Biochemist: The target is a bacterial tRNA(Phe) 7-((3-amino-3-carboxypropyl)-4-demethylwyosine(37)-N(4))-methyltransferase: METFTKIKEFAENPDYYEGRQKSISNLKIGSIDKPIIDLIKRFLKLPYCFTIQSCYGHFVYKGQKNPNNTEPLPISKNIKTVEYRIAYLALCLQNSKSGKILFKRLSMLPQIDCKYIQFGCADWFWERQINSYTLQVEPERYSTKDRVFIDYKEALYIENIRNKFFKKMEDIIHNFSDHL

The starting design is a 64-residue minibinder: VTVDELVDIVLDHQSAESAVRAQLEALKAGGYDVTDEEIDRTAEDGRHANLDFQMRIALGFMNR

Backbone model:
């Protein structure tokens, strides 16, 4: 099964507002990675999008005290291999003027590093949630994998890309926050 | 339990952990060979799985 597909064109979604209300009512803040809680809340304030799922991206290594923590990778001579669990945001965009403008702004995220940032759709979910899109920090060579084992130097690089990815999202969403 | 039902569960949960847990609880309720210990371990291990991997986890239990 193809797990990540090319961007699909907007379609009519008569259930958009029902889907949005469900997303808002199902949001459990405690389940969202702390560094992106405010970002998720800001997306959900916009009437022309809602979030489906998210992950900050996690770097797991031998000797780590808490593999669920979101603290920066430490400086270490002893970390050789890191399991990277990808950072992503899956969201539904409204087929509307404002939703299309947000889509265009989000489509610029791969320009940060097109080998590491992907923008597309998940084949499983389009038929159940029309106009769903996924932005993810997944090295091109790992495509369709959720978890990859990488050397420490590449993990540091990916961490930097992930930070730029979410920072740019914050900047994009900040420019839209006055449209609530 | 159907594939469509598993997809609907993923779409109803904003975190991987809660989605994986709900999928496996649905499978257990539907008569599949899934224990509570497996649900707890798998949801914890899958807390950072992306949407596609969440489906692969659930389908693995369904087809075991």
């Amino acid at each position: 099964m193809e797990t990540f597909t090319k961007i699909k064109e907007f379609a009519e979604n008569p259930d958009y507002y029902e889907g949005r209300q469900k997303s808002i009512s199902n949001l459990k803040i405690g389940s969202i990675d702390k560094p992106i809680i405010d970002l998720i809340k800001r997306f959900l304030k916009l009437p022309y999008c809602f979030t489906i799922q998210s992950c900050y991206g996690h770097f797991v290594y031998k000797g780590q005290k808490n593999p669920n923590n979101t603290e920066p990778l430490p400086i270490s001579k002893n970390i050789k291999t890191v399991e990277y669990r990808i950072a992503y945001l899956a969201l539904c965009l409204q087929n509307s003027k404002s939703g299309k403008i947000l889509f265009k702004r989000l489509s610029m995220l791969p320009q940060i590093d097109c080998k590491y940032i992907q923008f597309g759709c998940a084949d499983w979910f389009w038929e159940r949630q029309i106009n769903s899109y996924t932005l993810q920090v997944e090295p091109e060579r790992y495509s369709t994998k959720d978890r990859v084992f990488i050397d420490y130097k590449e993990a540091l690089y990916i961490e930097n890309i992930r930070n730029k990815f979410f920072k740019k999202m914050e900047d994009i969403i900040h420019n839209f926050s006055d449209h609530l | 339990v159907t594939v469509d039902e598993l997809v609907d569960i993923v779409l109803d949960h904003q975190s991987a952990e809660s989605a994986v847990r709900a999928q496996l609880e649905a499978l257990k309720a539907g008569g599949y060979d899934v224990t509570d210990e497996e649900i707890d371990r798998t949801a914890e291990d899958g807390r950072h799985a992306n949407l596609d991997f969440q489906m692969r986890i659930a389908l693995g239990f369904m087809n075991r």

What does the site look like?

Structural biologist: Every structure and effect on binding here is a model's prediction, with no assay behind it. The binder's first and fourth helices cover the target's aromatic W124 and F125. The loop after helix 1 meets target L27 and Q53, while the loop before helix 4 lies against target H58 and Y88. Binder aspartates pair with target K22 and R128.

Biochemist: The first step combines two loop substitutions, Q14M and A49H. Binder Q14 hydrogen-bonds to target S23 and T51 and touches L27, while A49's backbone bonds to target Y88. Does the pair disrupt association?

Structural biologist: Yes, association is predicted to suffer, so the starting design remains the template, our best so far. No reliable pose emerges. Lost hydrogen bonds or crowding by histidine could be responsible.

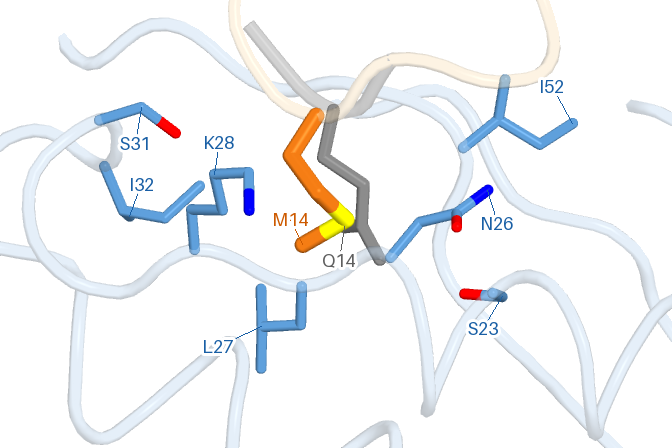
Q14M overlaid on the template's pose near target S23 and L27, with the old side chain gray, the new one orange and target residues blue. The close-ups each come from a single predicted structure, whose polar contacts are dashed; the text goes by what most predictions agree on, which may be fewer bonds.

Biochemist: F53H changes a helix 4 residue resting on target D146. Would this be a stronger or weaker candidate for binding?

Structural biologist: Weaker, the model suggests. Its placement is uncertain, but the smaller, more polar ring may pack less well.

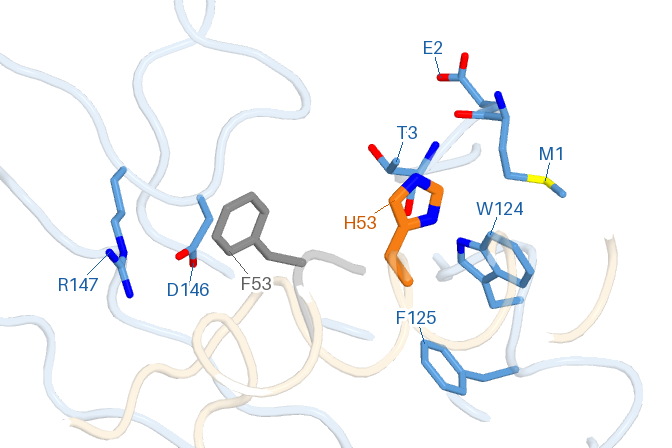
F53H overlaid on the template's pose, with target W124, F125 and D146.

Biochemist: D12E lengthens a helix 1 residue that forms a salt bridge with target K22 and a backbone hydrogen bond with N26. Is it neutral for binding?

Structural biologist: Yes, about neutral in the prediction, so the template keeps D12. Glutamate preserves both interactions and adds packing against K22, suggesting that either acid can reach this flexible lysine.

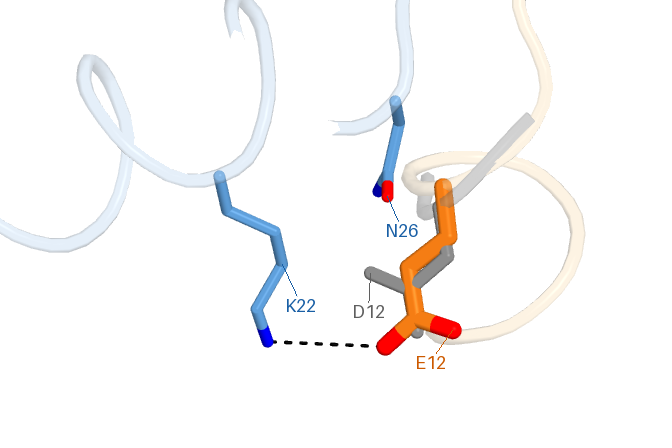
D12E beside target K22 and N26.

Biochemist: Evaluate the effect on affinity of F53R, replacing the ring against target D146.

Structural biologist: Predicted affinity decreases, with no dependable pose to show a salt bridge. Since histidine also falls short, this position may prefer a hydrophobic ring.

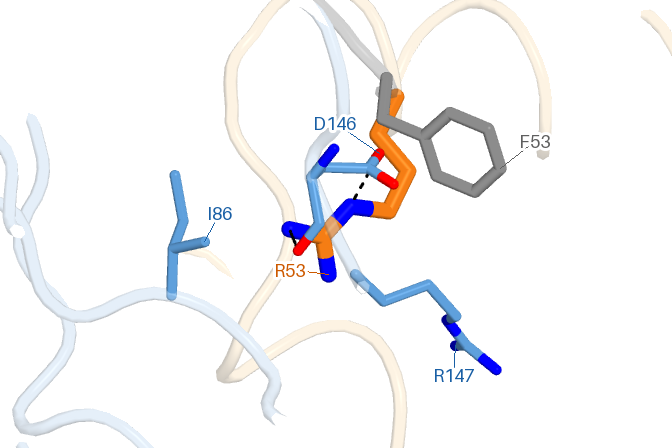
F53R with target I86, D146 and R147.

Biochemist: Q14S shortens the loop residue that reaches target S23, T51 and L27. Does it disrupt association?

Structural biologist: No, modelled association is promoted, and this becomes the template. Serine gives up the old hydrogen bonds, keeps touching L27 and bonds to the backbone of target K28. Binder L11 and L51 gain packing on target I52 and A90, respectively, so a short polar residue may let the binder settle closer.

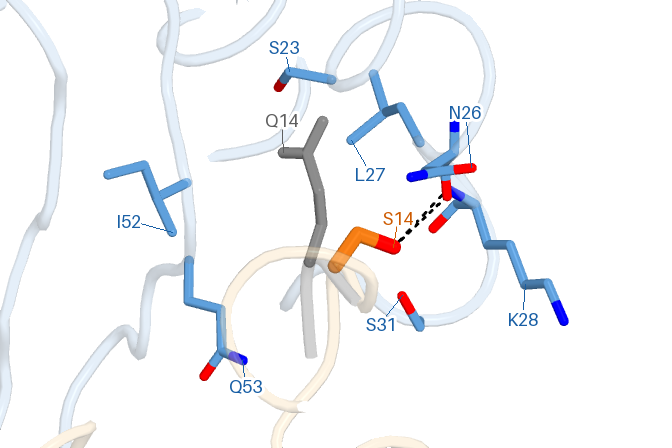
Q14S among target S23, L27 and K28.

Biochemist: Next come D12H and L51D. Binder D12 pairs with target K22, and L51, in helix 4, lies against target Q53, A90 and F125. A stronger or weaker candidate?

Structural biologist: Much weaker, by prediction, and without a trustworthy pose. Losing a salt bridge and putting charge against a hydrophobic patch could both be costly.

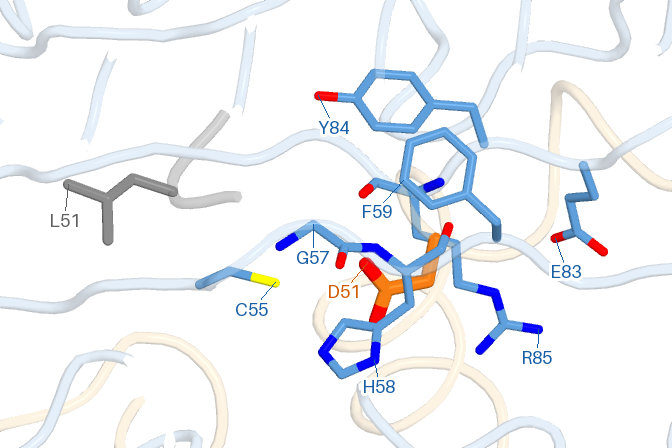
L51D overlaid on the template's pose, with target C55, H58 and R85.

Biochemist: N50L and L59V alter a loop contact with target Y88 and a helix 4 contact with target W124. Is that a neutral change?

Structural biologist: No, it's predicted to be highly detrimental. The geometry is unresolved, but leucine removes the loop residue's polar amide, and valine may not reach W124. Their effects can't be separated.

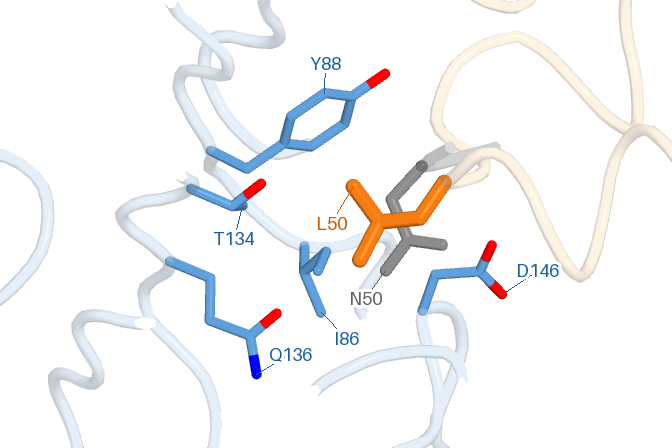
N50L with target Y88, Q136 and D146.

Biochemist: Evaluate D12R with N50Y, replacing the binder's partners for target K22 and Y88.

Structural biologist: Computed affinity drops sharply, and the model cannot place the binder with confidence. Arginine may repel K22, and tyrosine may be too bulky for the loop.

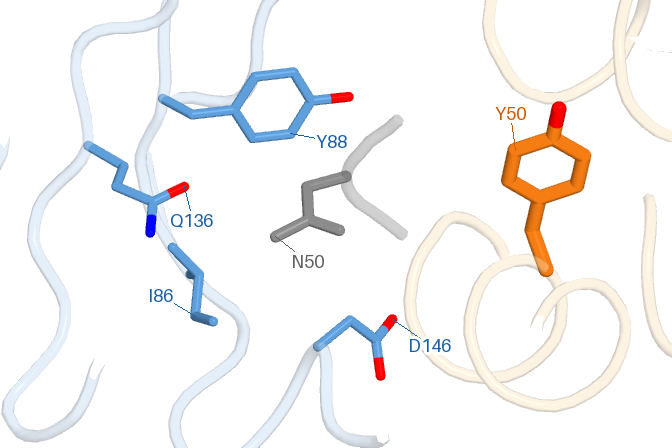
N50Y overlaid on the template's pose near target Y88 and Q136.

Biochemist: H48N replaces a loop histidine that nestles against target C55, H58 and R85 and hydrogen-bonds to H58. Does it disrupt association?

Structural biologist: Yes, severely, according to the model, so H48 stays. No convincing pose is available, but asparagine probably cannot reproduce the ring's combination of packing and hydrogen bonding.

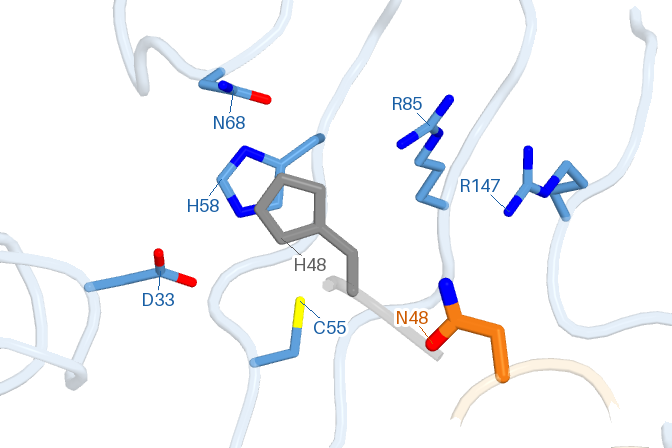
H48N overlaid on the template's pose near target C55, H58 and R85.

Biochemist: Take V7A with S15D. In helix 1, V7 touches target W124, F125 and R128, while loop residue S15 only grazes target S31 and Q53. Stronger or weaker?

Structural biologist: Stronger, it seems from the prediction, and both enter the template. A7 retains only the F125 contact, and D15 rests against S31. The acid may benefit from nearby target K28, though neither substitution can take the credit alone.

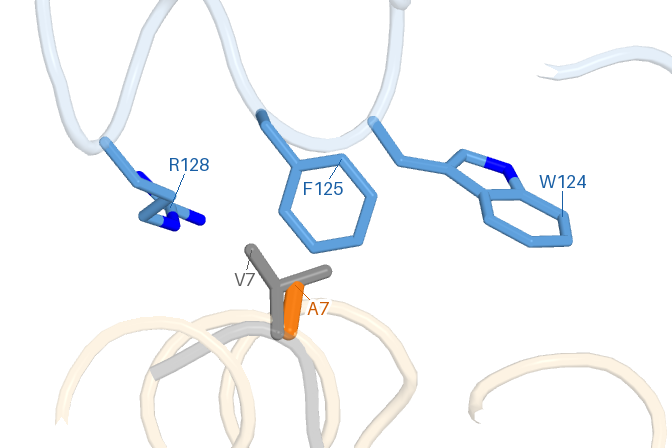
V7A beside target W124, F125 and R128.

Biochemist: D4P removes a helix 1 aspartate that touches target R128 and forms a salt bridge with it. Is that neutral?

Structural biologist: No, it's predicted to be beneficial, and it is carried forward. Proline still touches R128, while binder L11 and R56 pick up packing on target Q129 and W124, respectively. Proline often suits a helix's first turn, which may outweigh the lost charge pair.

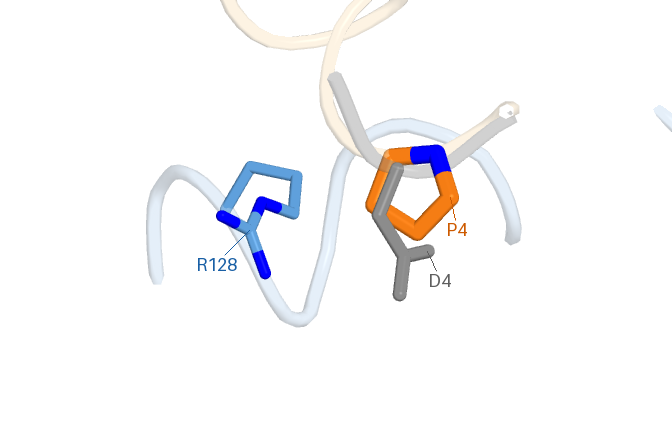
D4P beside target R128.

Biochemist: Evaluate V10A with R47P. In helix 1, V10 touches target F125 and bonds through its backbone to Q53. Loop residue R47 touches and hydrogen-bonds to target N68, but sits near the like-charged R85.

Structural biologist: Expected affinity decreases greatly, so the template stands. A10 keeps valine's contacts, whereas P47 loses N68 and merely brushes R85. Binder P4 and L11 lose packing too. Proline may distort the loop, but alanine could contribute to the decline.

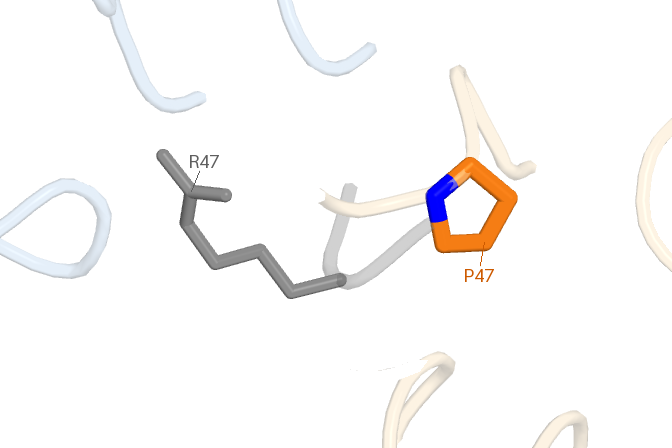
R47P with the earlier binder overlaid on the new pose and no target residue near enough to draw.

Biochemist: D8A and D45S remove two acids. D8 in helix 1 pairs with target R128, and D45 in helix 3 holds target R147 by a salt bridge and a backbone hydrogen bond. Is association disrupted?

Structural biologist: Yes, the predicted disruption is large. A8 only rests against R128, and S45 scarcely reaches target R85 and R147. Binder D15 also loses a salt bridge to target K28, so weaker charge pairing is a plausible cause.

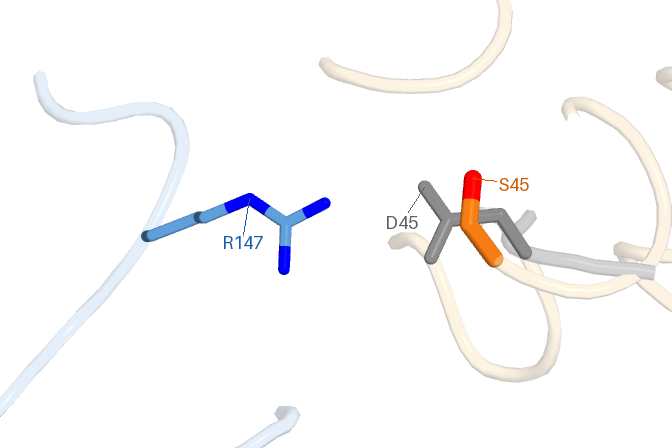
D45S beside target R147.

Biochemist: Would D8N alone, changing that partner of target R128, make a stronger or weaker candidate?

Structural biologist: Neither; it seems equivalent in the model, and D8 stays. Asparagine touches R128 without the salt bridge. That bridge thus looks dispensable, which casts suspicion on D45S in the previous step without isolating it.

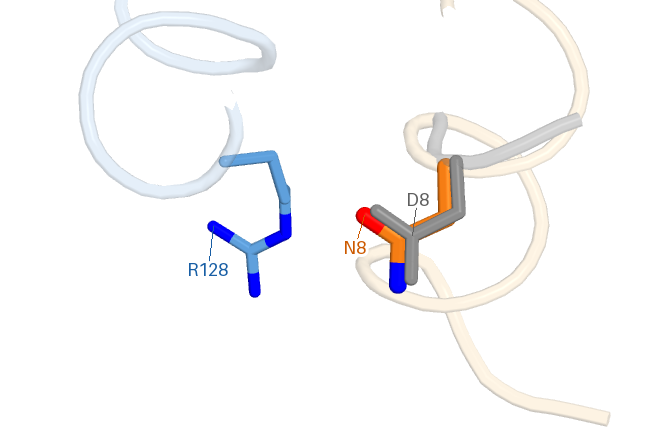
D8N beside target R128.

Biochemist: L51P and D52T sit at the start of helix 4. L51 contacts target Q53, Y88, A90 and F125, and D52 hydrogen-bonds to target T3. Is the pair neutral?

Structural biologist: No, it's computed to be beneficial, and both join the template. P51 keeps those contacts except A90, while T52 lies against target T3 and W124. Binder H48 gains packing on target C55 and P67. Proline may steady the junction between loop and helix, although threonine's packing could matter as much.

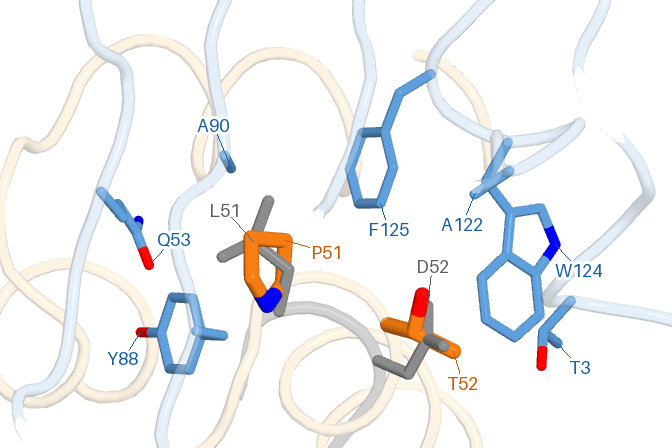
L51P and D52T with target T3, Q53, Y88, W124 and F125.

Biochemist: Which design is best overall?

Structural biologist: The one carrying D4P, V7A, Q14S, S15D, L51P and D52T, predicted to bind far better than the start: VTVPELADIVLDHSDAESAVRAQLEALKAGGYDVTDEEIDRTAEDGRHANPTFQMRIALGFMNR

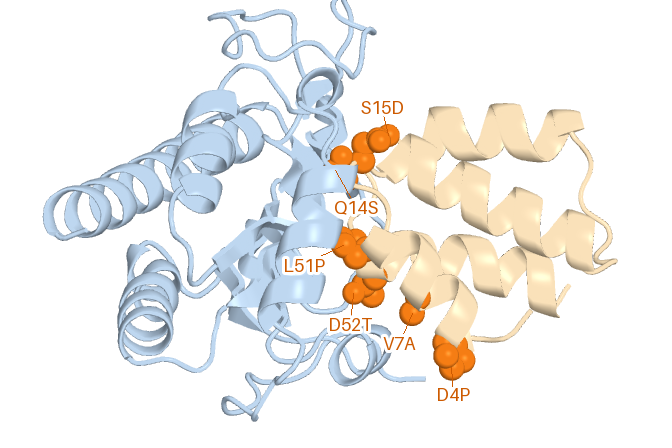
The final complex, with the target pale blue, the binder pale orange and side chains that differ from the start as orange spheres.

Biochemist: What does this target want from a binder?

Structural biologist: The predictions favor nonpolar cover for target W124 and F125, supplied by binder A7, V10, L11, P51, M55 and L59. They favor histidine at binder position 48 and phenylalanine at 53, and a small polar residue at 14, each supported by single substitutions. Acids at 12, 15 and 45 complement target K22, K28 and R147, while the charge at 8 appears optional. Proline suits the helix starts at 4 and 51.

They disfavor asparagine at 48 and histidine or arginine at 53. With less certainty, because the substitutions come in pairs, they also argue against losing the acid at 12 or 45, putting charge at 51, enlarging N50 or placing proline in the loop at 47.